Client: My target is ArsD, the arsenical resistance operon trans-acting repressor from a Bacteroidota bacterium, or possibly one domain of it: MKLELFEPSLCCDSGVCGPEPDKVLIDLQNTIQLLKKAGVETKRYAINQAPLVFVQNVVVRDFIKANGPGKLPLAVLDNKIIKTGDYPTVDELKALIPELNE

My starting binder is a nanobody: QVQLQESGGGLVQAGGSLRLSCAASGSIVSDEGFDWDRQAPGKQRELVATILEIGLTYYADSVKGRFTISRDNAKNTVYLQMNSLKPEDTAVYYCNAFNLMASAPSRTYWGQGTQVTVSS

Where is the site?

Consultant: It comprises the target's helical residues P51, L52, F54, V55, Q56, R61 and I64 to N67, plus loop residues I47, N48, G68, P69 and G70. Numbering runs sequentially along each chain, with no antibody scheme. All structures and outcomes here are computed, not measured.

Each round is compared with the template, the best design so far. The starting nanobody has no reliable pose, so its residues have no assignable contacts.

Client: What about Y58->K in the binder's CDR2, with S106->Y in CDR3?

Consultant: Neither old residue has a known partner. The calculation disfavors the pair, so the template stays. The binder remains unplaced, and the loss cannot be pinned on either substitution.

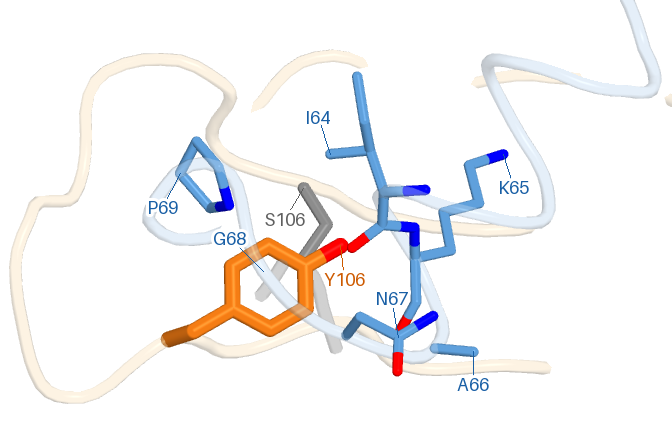
S106->Y near target I64 to P69, with the old binder laid onto the new pose, the old side chain gray, the new orange and the target blue. Dashes in these pictures mark polar contacts in a single prediction; the description keeps to bonds found in a majority of the models.

Client: And M101->L in CDR3?

Consultant: M101 has no defined contact. Predicted binding is unchanged, and methionine stays. The leucine does rest against target I47, a natural hydrophobic partner, but that brings no evident advantage.

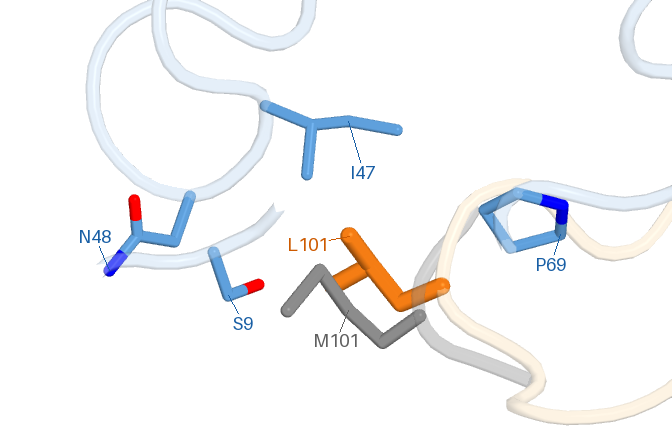
M101->L with target S9, I47, N48 and P69.

Client: Suppose the binder takes L52->S in CDR2 and L100->V in CDR3.

Consultant: Where either leucine lies is uncertain. Together the substitutions are predicted to impair binding and are dropped. Both remove hydrophobic surface, which may matter, but no dependable pose confirms that.

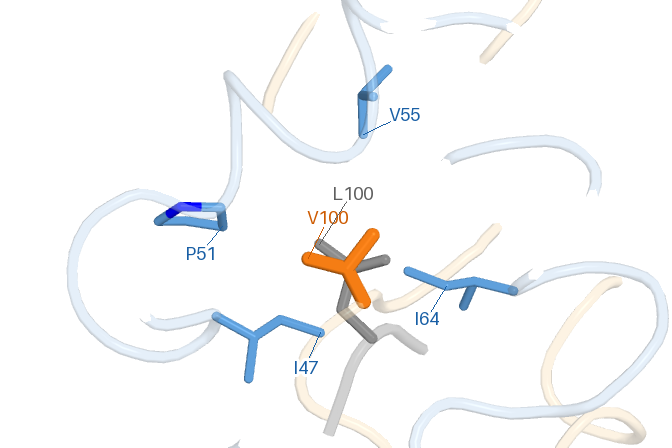
L100->V with target I47, P51, V55 and I64.

Client: What does P105->V do in CDR3?

Consultant: The proline has no established partner. Valine is predicted to be harmless, without earning a place. It lifts proline's backbone restraint, yet the binder is still unsettled.

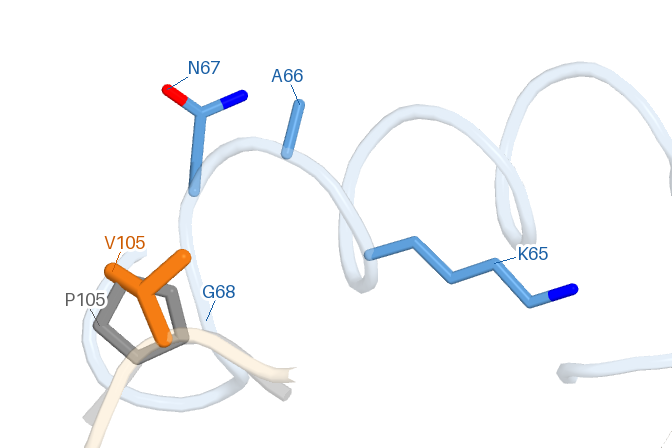
P105->V with target K65 to G68.

Client: How about its neighbour, S106->G?

Consultant: From a serine with no assigned contact, this leaves predicted binding about level, and serine stays. The glycine only grazes target K65, probably too lightly to matter.

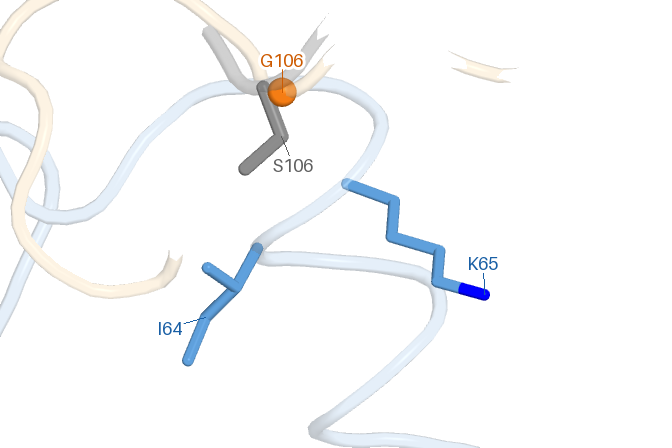
S106->G with target I64 and K65.

Client: And P105->L together with S106->E?

Consultant: Both start without known contacts. The modelled interface deteriorates, so neither is kept. No convincing pose emerges to explain why.

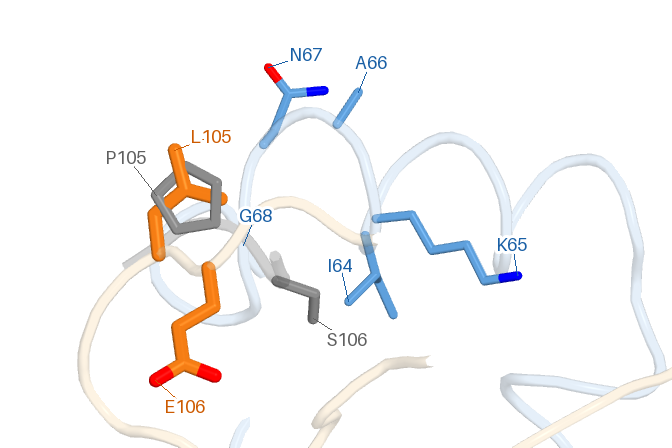
P105->L and S106->E with target I64 to G68.

Client: What happens with T50->P in CDR2?

Consultant: T50 cannot be placed against the target. The calculation is indifferent, and threonine remains. Proline removes a hydroxyl and a backbone hydrogen-bond donor, but the pose stays unresolved.

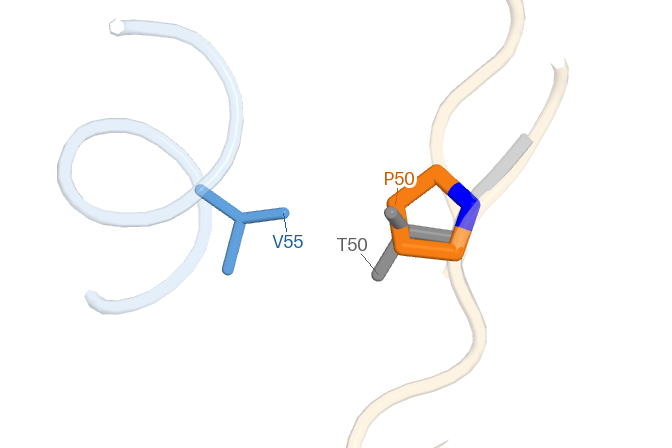
T50->P with target V55.

Client: Take the binder's L52->K, with T108->N in CDR3.

Consultant: Neither original has a defined partner. Predicted binding is reduced, and the template stands. Like the earlier pair with L52->S, this makes a hydrophobic position polar, but neither round isolates that change or yields a trustworthy pose.

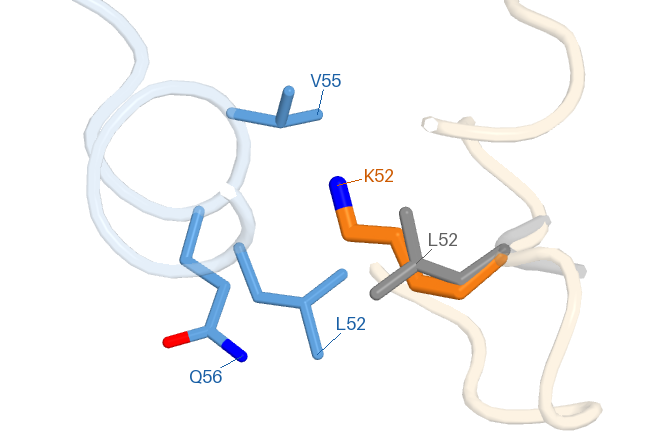
L52->K near target L52, V55 and Q56, with the old binder laid onto the new pose.

Client: What about a negative charge in CDR3, S103->E?

Consultant: S103 has no known contact. The charge makes no real difference to predicted binding and is not adopted. The glutamate gains no identifiable partner.

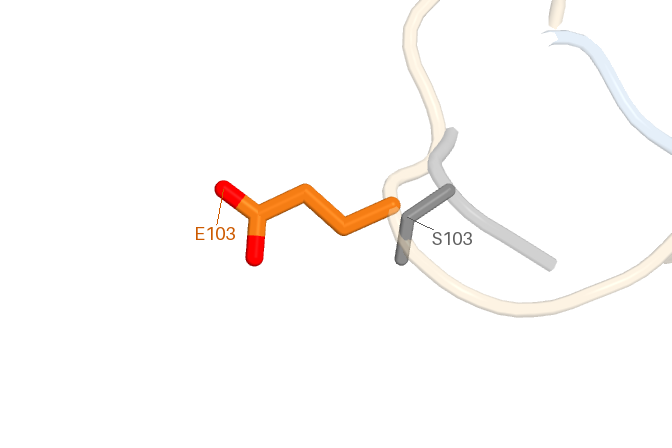
S103->E, with no target residue close enough to draw.

Client: And T50->Q?

Consultant: The threonine's surroundings are still undefined. Glutamine is predicted to be harmful and is discarded. Its longer side chain may fit less well than threonine or proline, though there are no reliable contacts to show it.

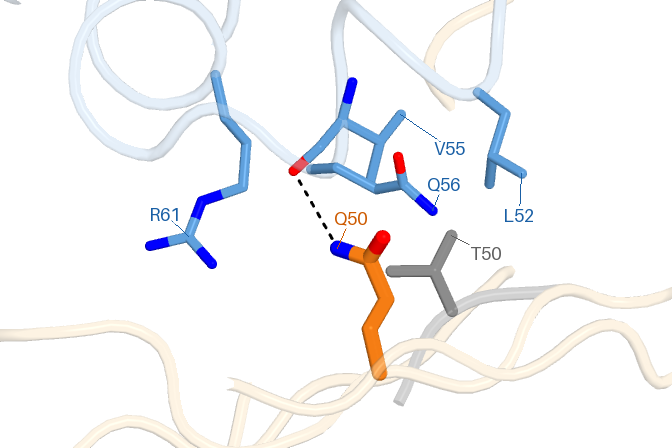
T50->Q with target L52, V55, Q56 and R61.

Client: How does A102->W fare in CDR3?

Consultant: The alanine has no assigned partner. Predicted binding holds steady, so alanine stays. The tryptophan merely brushes target P69, suggesting that most of its large ring goes unused.

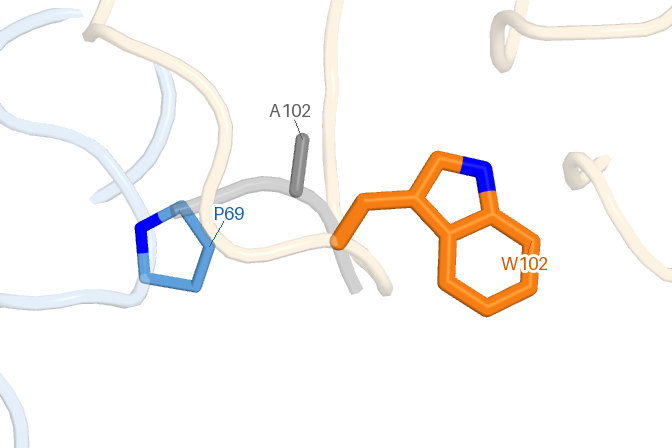
A102->W with target P69.

Client: What if P105->L comes with S106->H?

Consultant: Again, neither old residue is placed. This pair is neutral in the calculation and is left behind. With the same leucine, histidine at 106 fares better than glutamate did, but without a firm pose the reason is unknown.

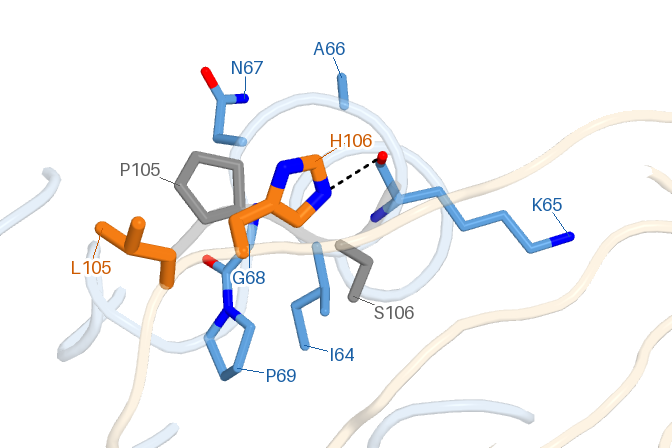
P105->L and S106->H near target I64 to P69, with the old binder laid onto the new pose.

Client: And L100->F?

Consultant: L100 has no dependable contacts in this template. Predicted binding is about the same, and leucine is retained. The binder remains unplaced, so this says little about the room available for a ring.

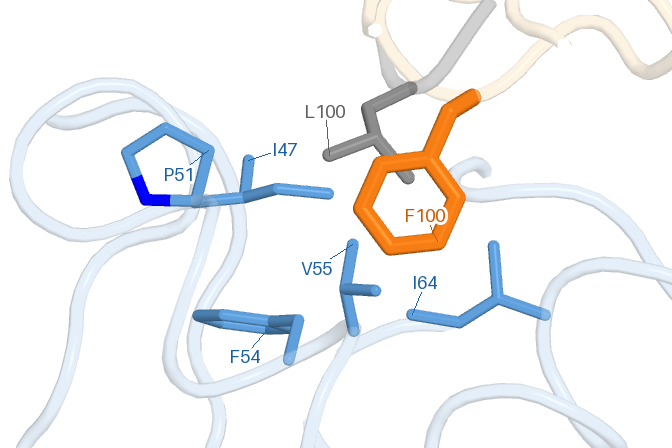
L100->F with target I47, P51, F54, V55 and I64.

Client: What about Y58->T?

Consultant: The tyrosine has no established contact. The modelled interface neither improves nor deteriorates, so tyrosine stays. Threonine lies against target L52 and Q56 and hydrogen-bonds to Q56. Its methyl and hydroxyl suit that mixed surface, but apparently offer nothing extra overall.

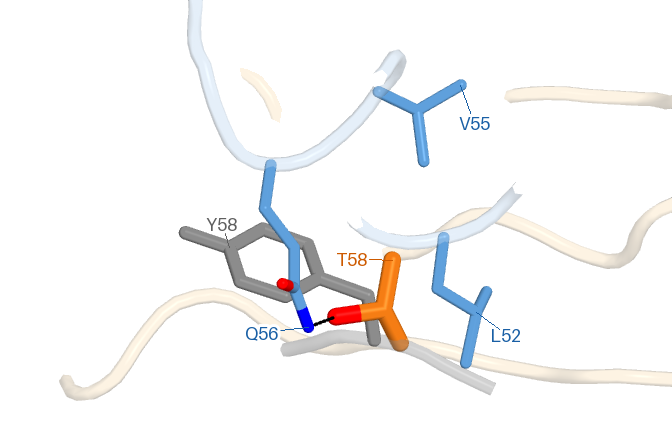
Y58->T with target L52, V55 and Q56.

Client: Consider F98->W in CDR3.

Consultant: F98 has no assignable partner. Tryptophan is predicted to improve binding, and this design becomes the template. W98 nestles against target V55, R61, I64 and K65. Its broad ring can cover both the hydrophobic side chains and the carbon stems of arginine and lysine, which plausibly anchors the binder.

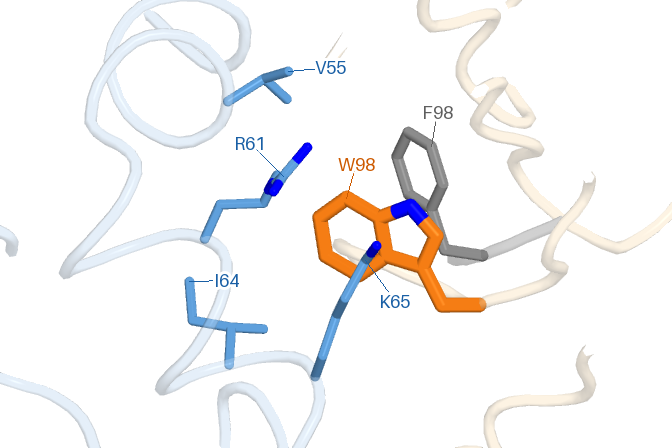
F98->W with target V55, R61, I64 and K65.

Client: On that template, what of I28->T in CDR1 with P105->E?

Consultant: I28 makes no consistent target contact, while P105 sits against target N67. The calculation favors the pair, and both are carried forward.

T28 also lacks a steady contact, and E105 only skims target G68 and P69. The gains lie nearby: the binder's A104 forms a backbone-to-backbone hydrogen bond with target G70, and S106 meets N67 and hydrogen-bonds to the K65 backbone. Meanwhile, the binder's D35 and D37 lose their salt bridges to target R61, and M101 leaves I47.

Removing proline may let CDR3 settle differently, although P105->V alone did nothing on the earlier template. Neither substitution can be credited separately.

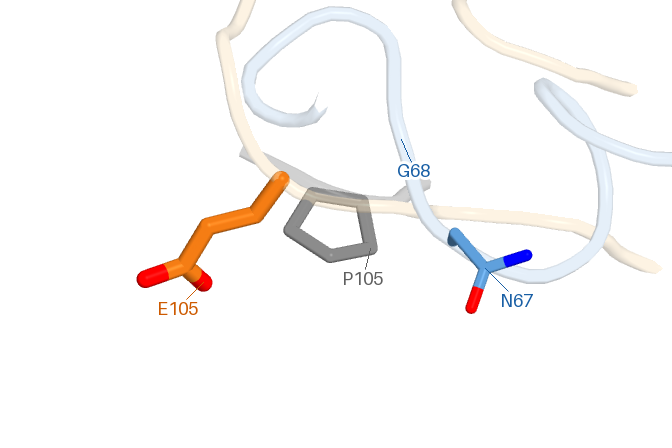
P105->E with target N67 and G68.

Client: And S106->A?

Consultant: Serine now has that hydrogen bond to the target's K65 backbone and rests on N67. Alanine is predicted to be helpful and joins the template. It keeps the N67 contact without the hydrogen bond, and the binder's N99 comes to lie against target P69.

The hydroxyl therefore seems dispensable, and a methyl may let the loop seat better. Glycine brought no gain earlier, so smallness alone may not be the reason, though that was a different template.

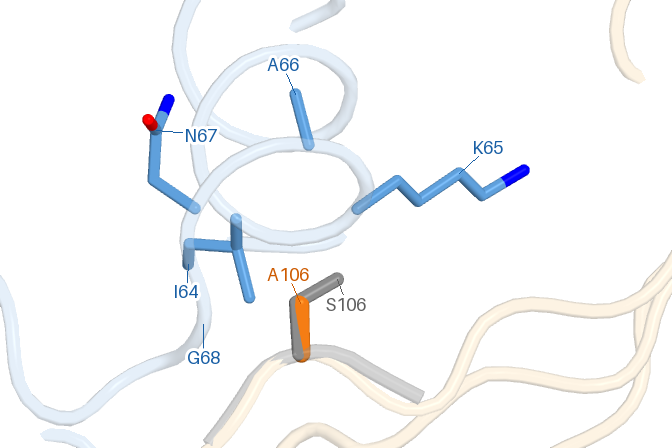
S106->A with target I64 to G68.

Client: What does L100->F do in this setting?

Consultant: L100 now sits among target I47, P51, F54 and I64. Predicted binding is sharply reduced, and leucine stays.

Phenylalanine keeps I47, P51 and F54 but trades I64 for V55. Elsewhere, the binder's L52 loses target V55, N99 loses P69, and T108 loses its hydrogen bond to the K65 backbone. The binder's D35 and D37 regain salt bridges to R61, and M101 meets target N48, without making up the loss.

The rigid ring probably fits this hydrophobic patch poorly and shifts the binder. The same substitution may have been neutral earlier because there was no settled fit to disturb.

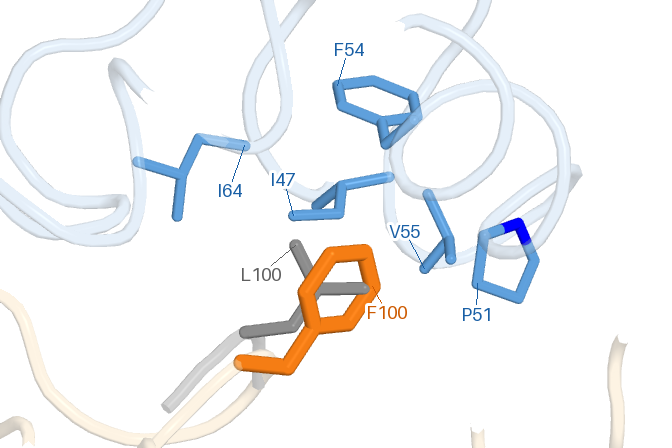
L100->F with target I47, P51, F54, V55 and I64.

Client: Which design comes out best?

Consultant: The one carrying I28->T, F98->W, P105->E and S106->A. Its predicted binding is far better than the start's, and the modelled interface is moderately confident.

Its sequence is: QVQLQESGGGLVQAGGSLRLSCAASGSTVSDEGFDWDRQAPGKQRELVATILEIGLTYYADSVKGRFTISRDNAKNTVYLQMNSLKPEDTAVYYCNAWNLMASAEARTYWGQGTQVTVSS

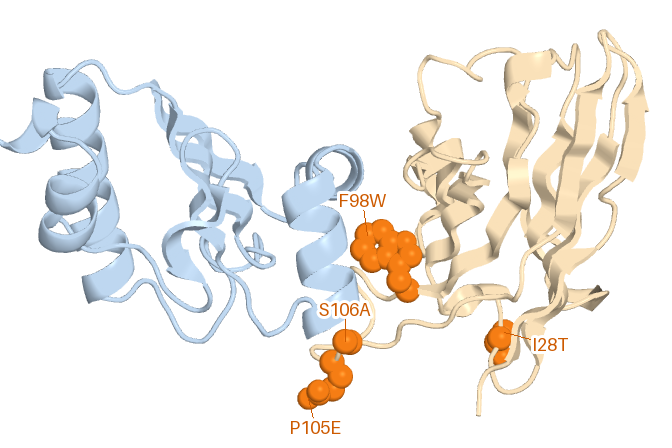
The whole final complex, with the target pale blue, the binder pale orange and the side chains that differ from the start as orange spheres.

Client: So what does this target want from a binder?

Consultant: The predictions favor a hydrophobic core in CDR3: tryptophan at 98 across target V55, R61, I64 and K65, and leucine at 100 among I47, P51, F54 and I64. The binder's M101 adds contact with I47.

Beside that core, they favor alanine over serine at 106, against target N67, with the binder's N99 on P69 and the A104 backbone bonded to G70. Glutamate at 105 and threonine at 28 are supported only as a pair.

Target K65 is a polar hub in the model, forming a salt bridge with the binder's D35 and hydrogen bonds with N96 and, through its backbone, T108. CDR2 supplies largely nonpolar cover: the binder's T50, L52, L56 and Y58 lie over the patch formed by target P51, L52, V55 and Q56. Framework L47 rests on target R61.

The predictions argue against phenylalanine at 100 once the interface is formed, against glutamine at 50 and, more tentatively, against polar replacements for the binder's L52. They also give no reason to chase an individual hydrogen bond or the R61 salt bridges at the expense of the overall fit.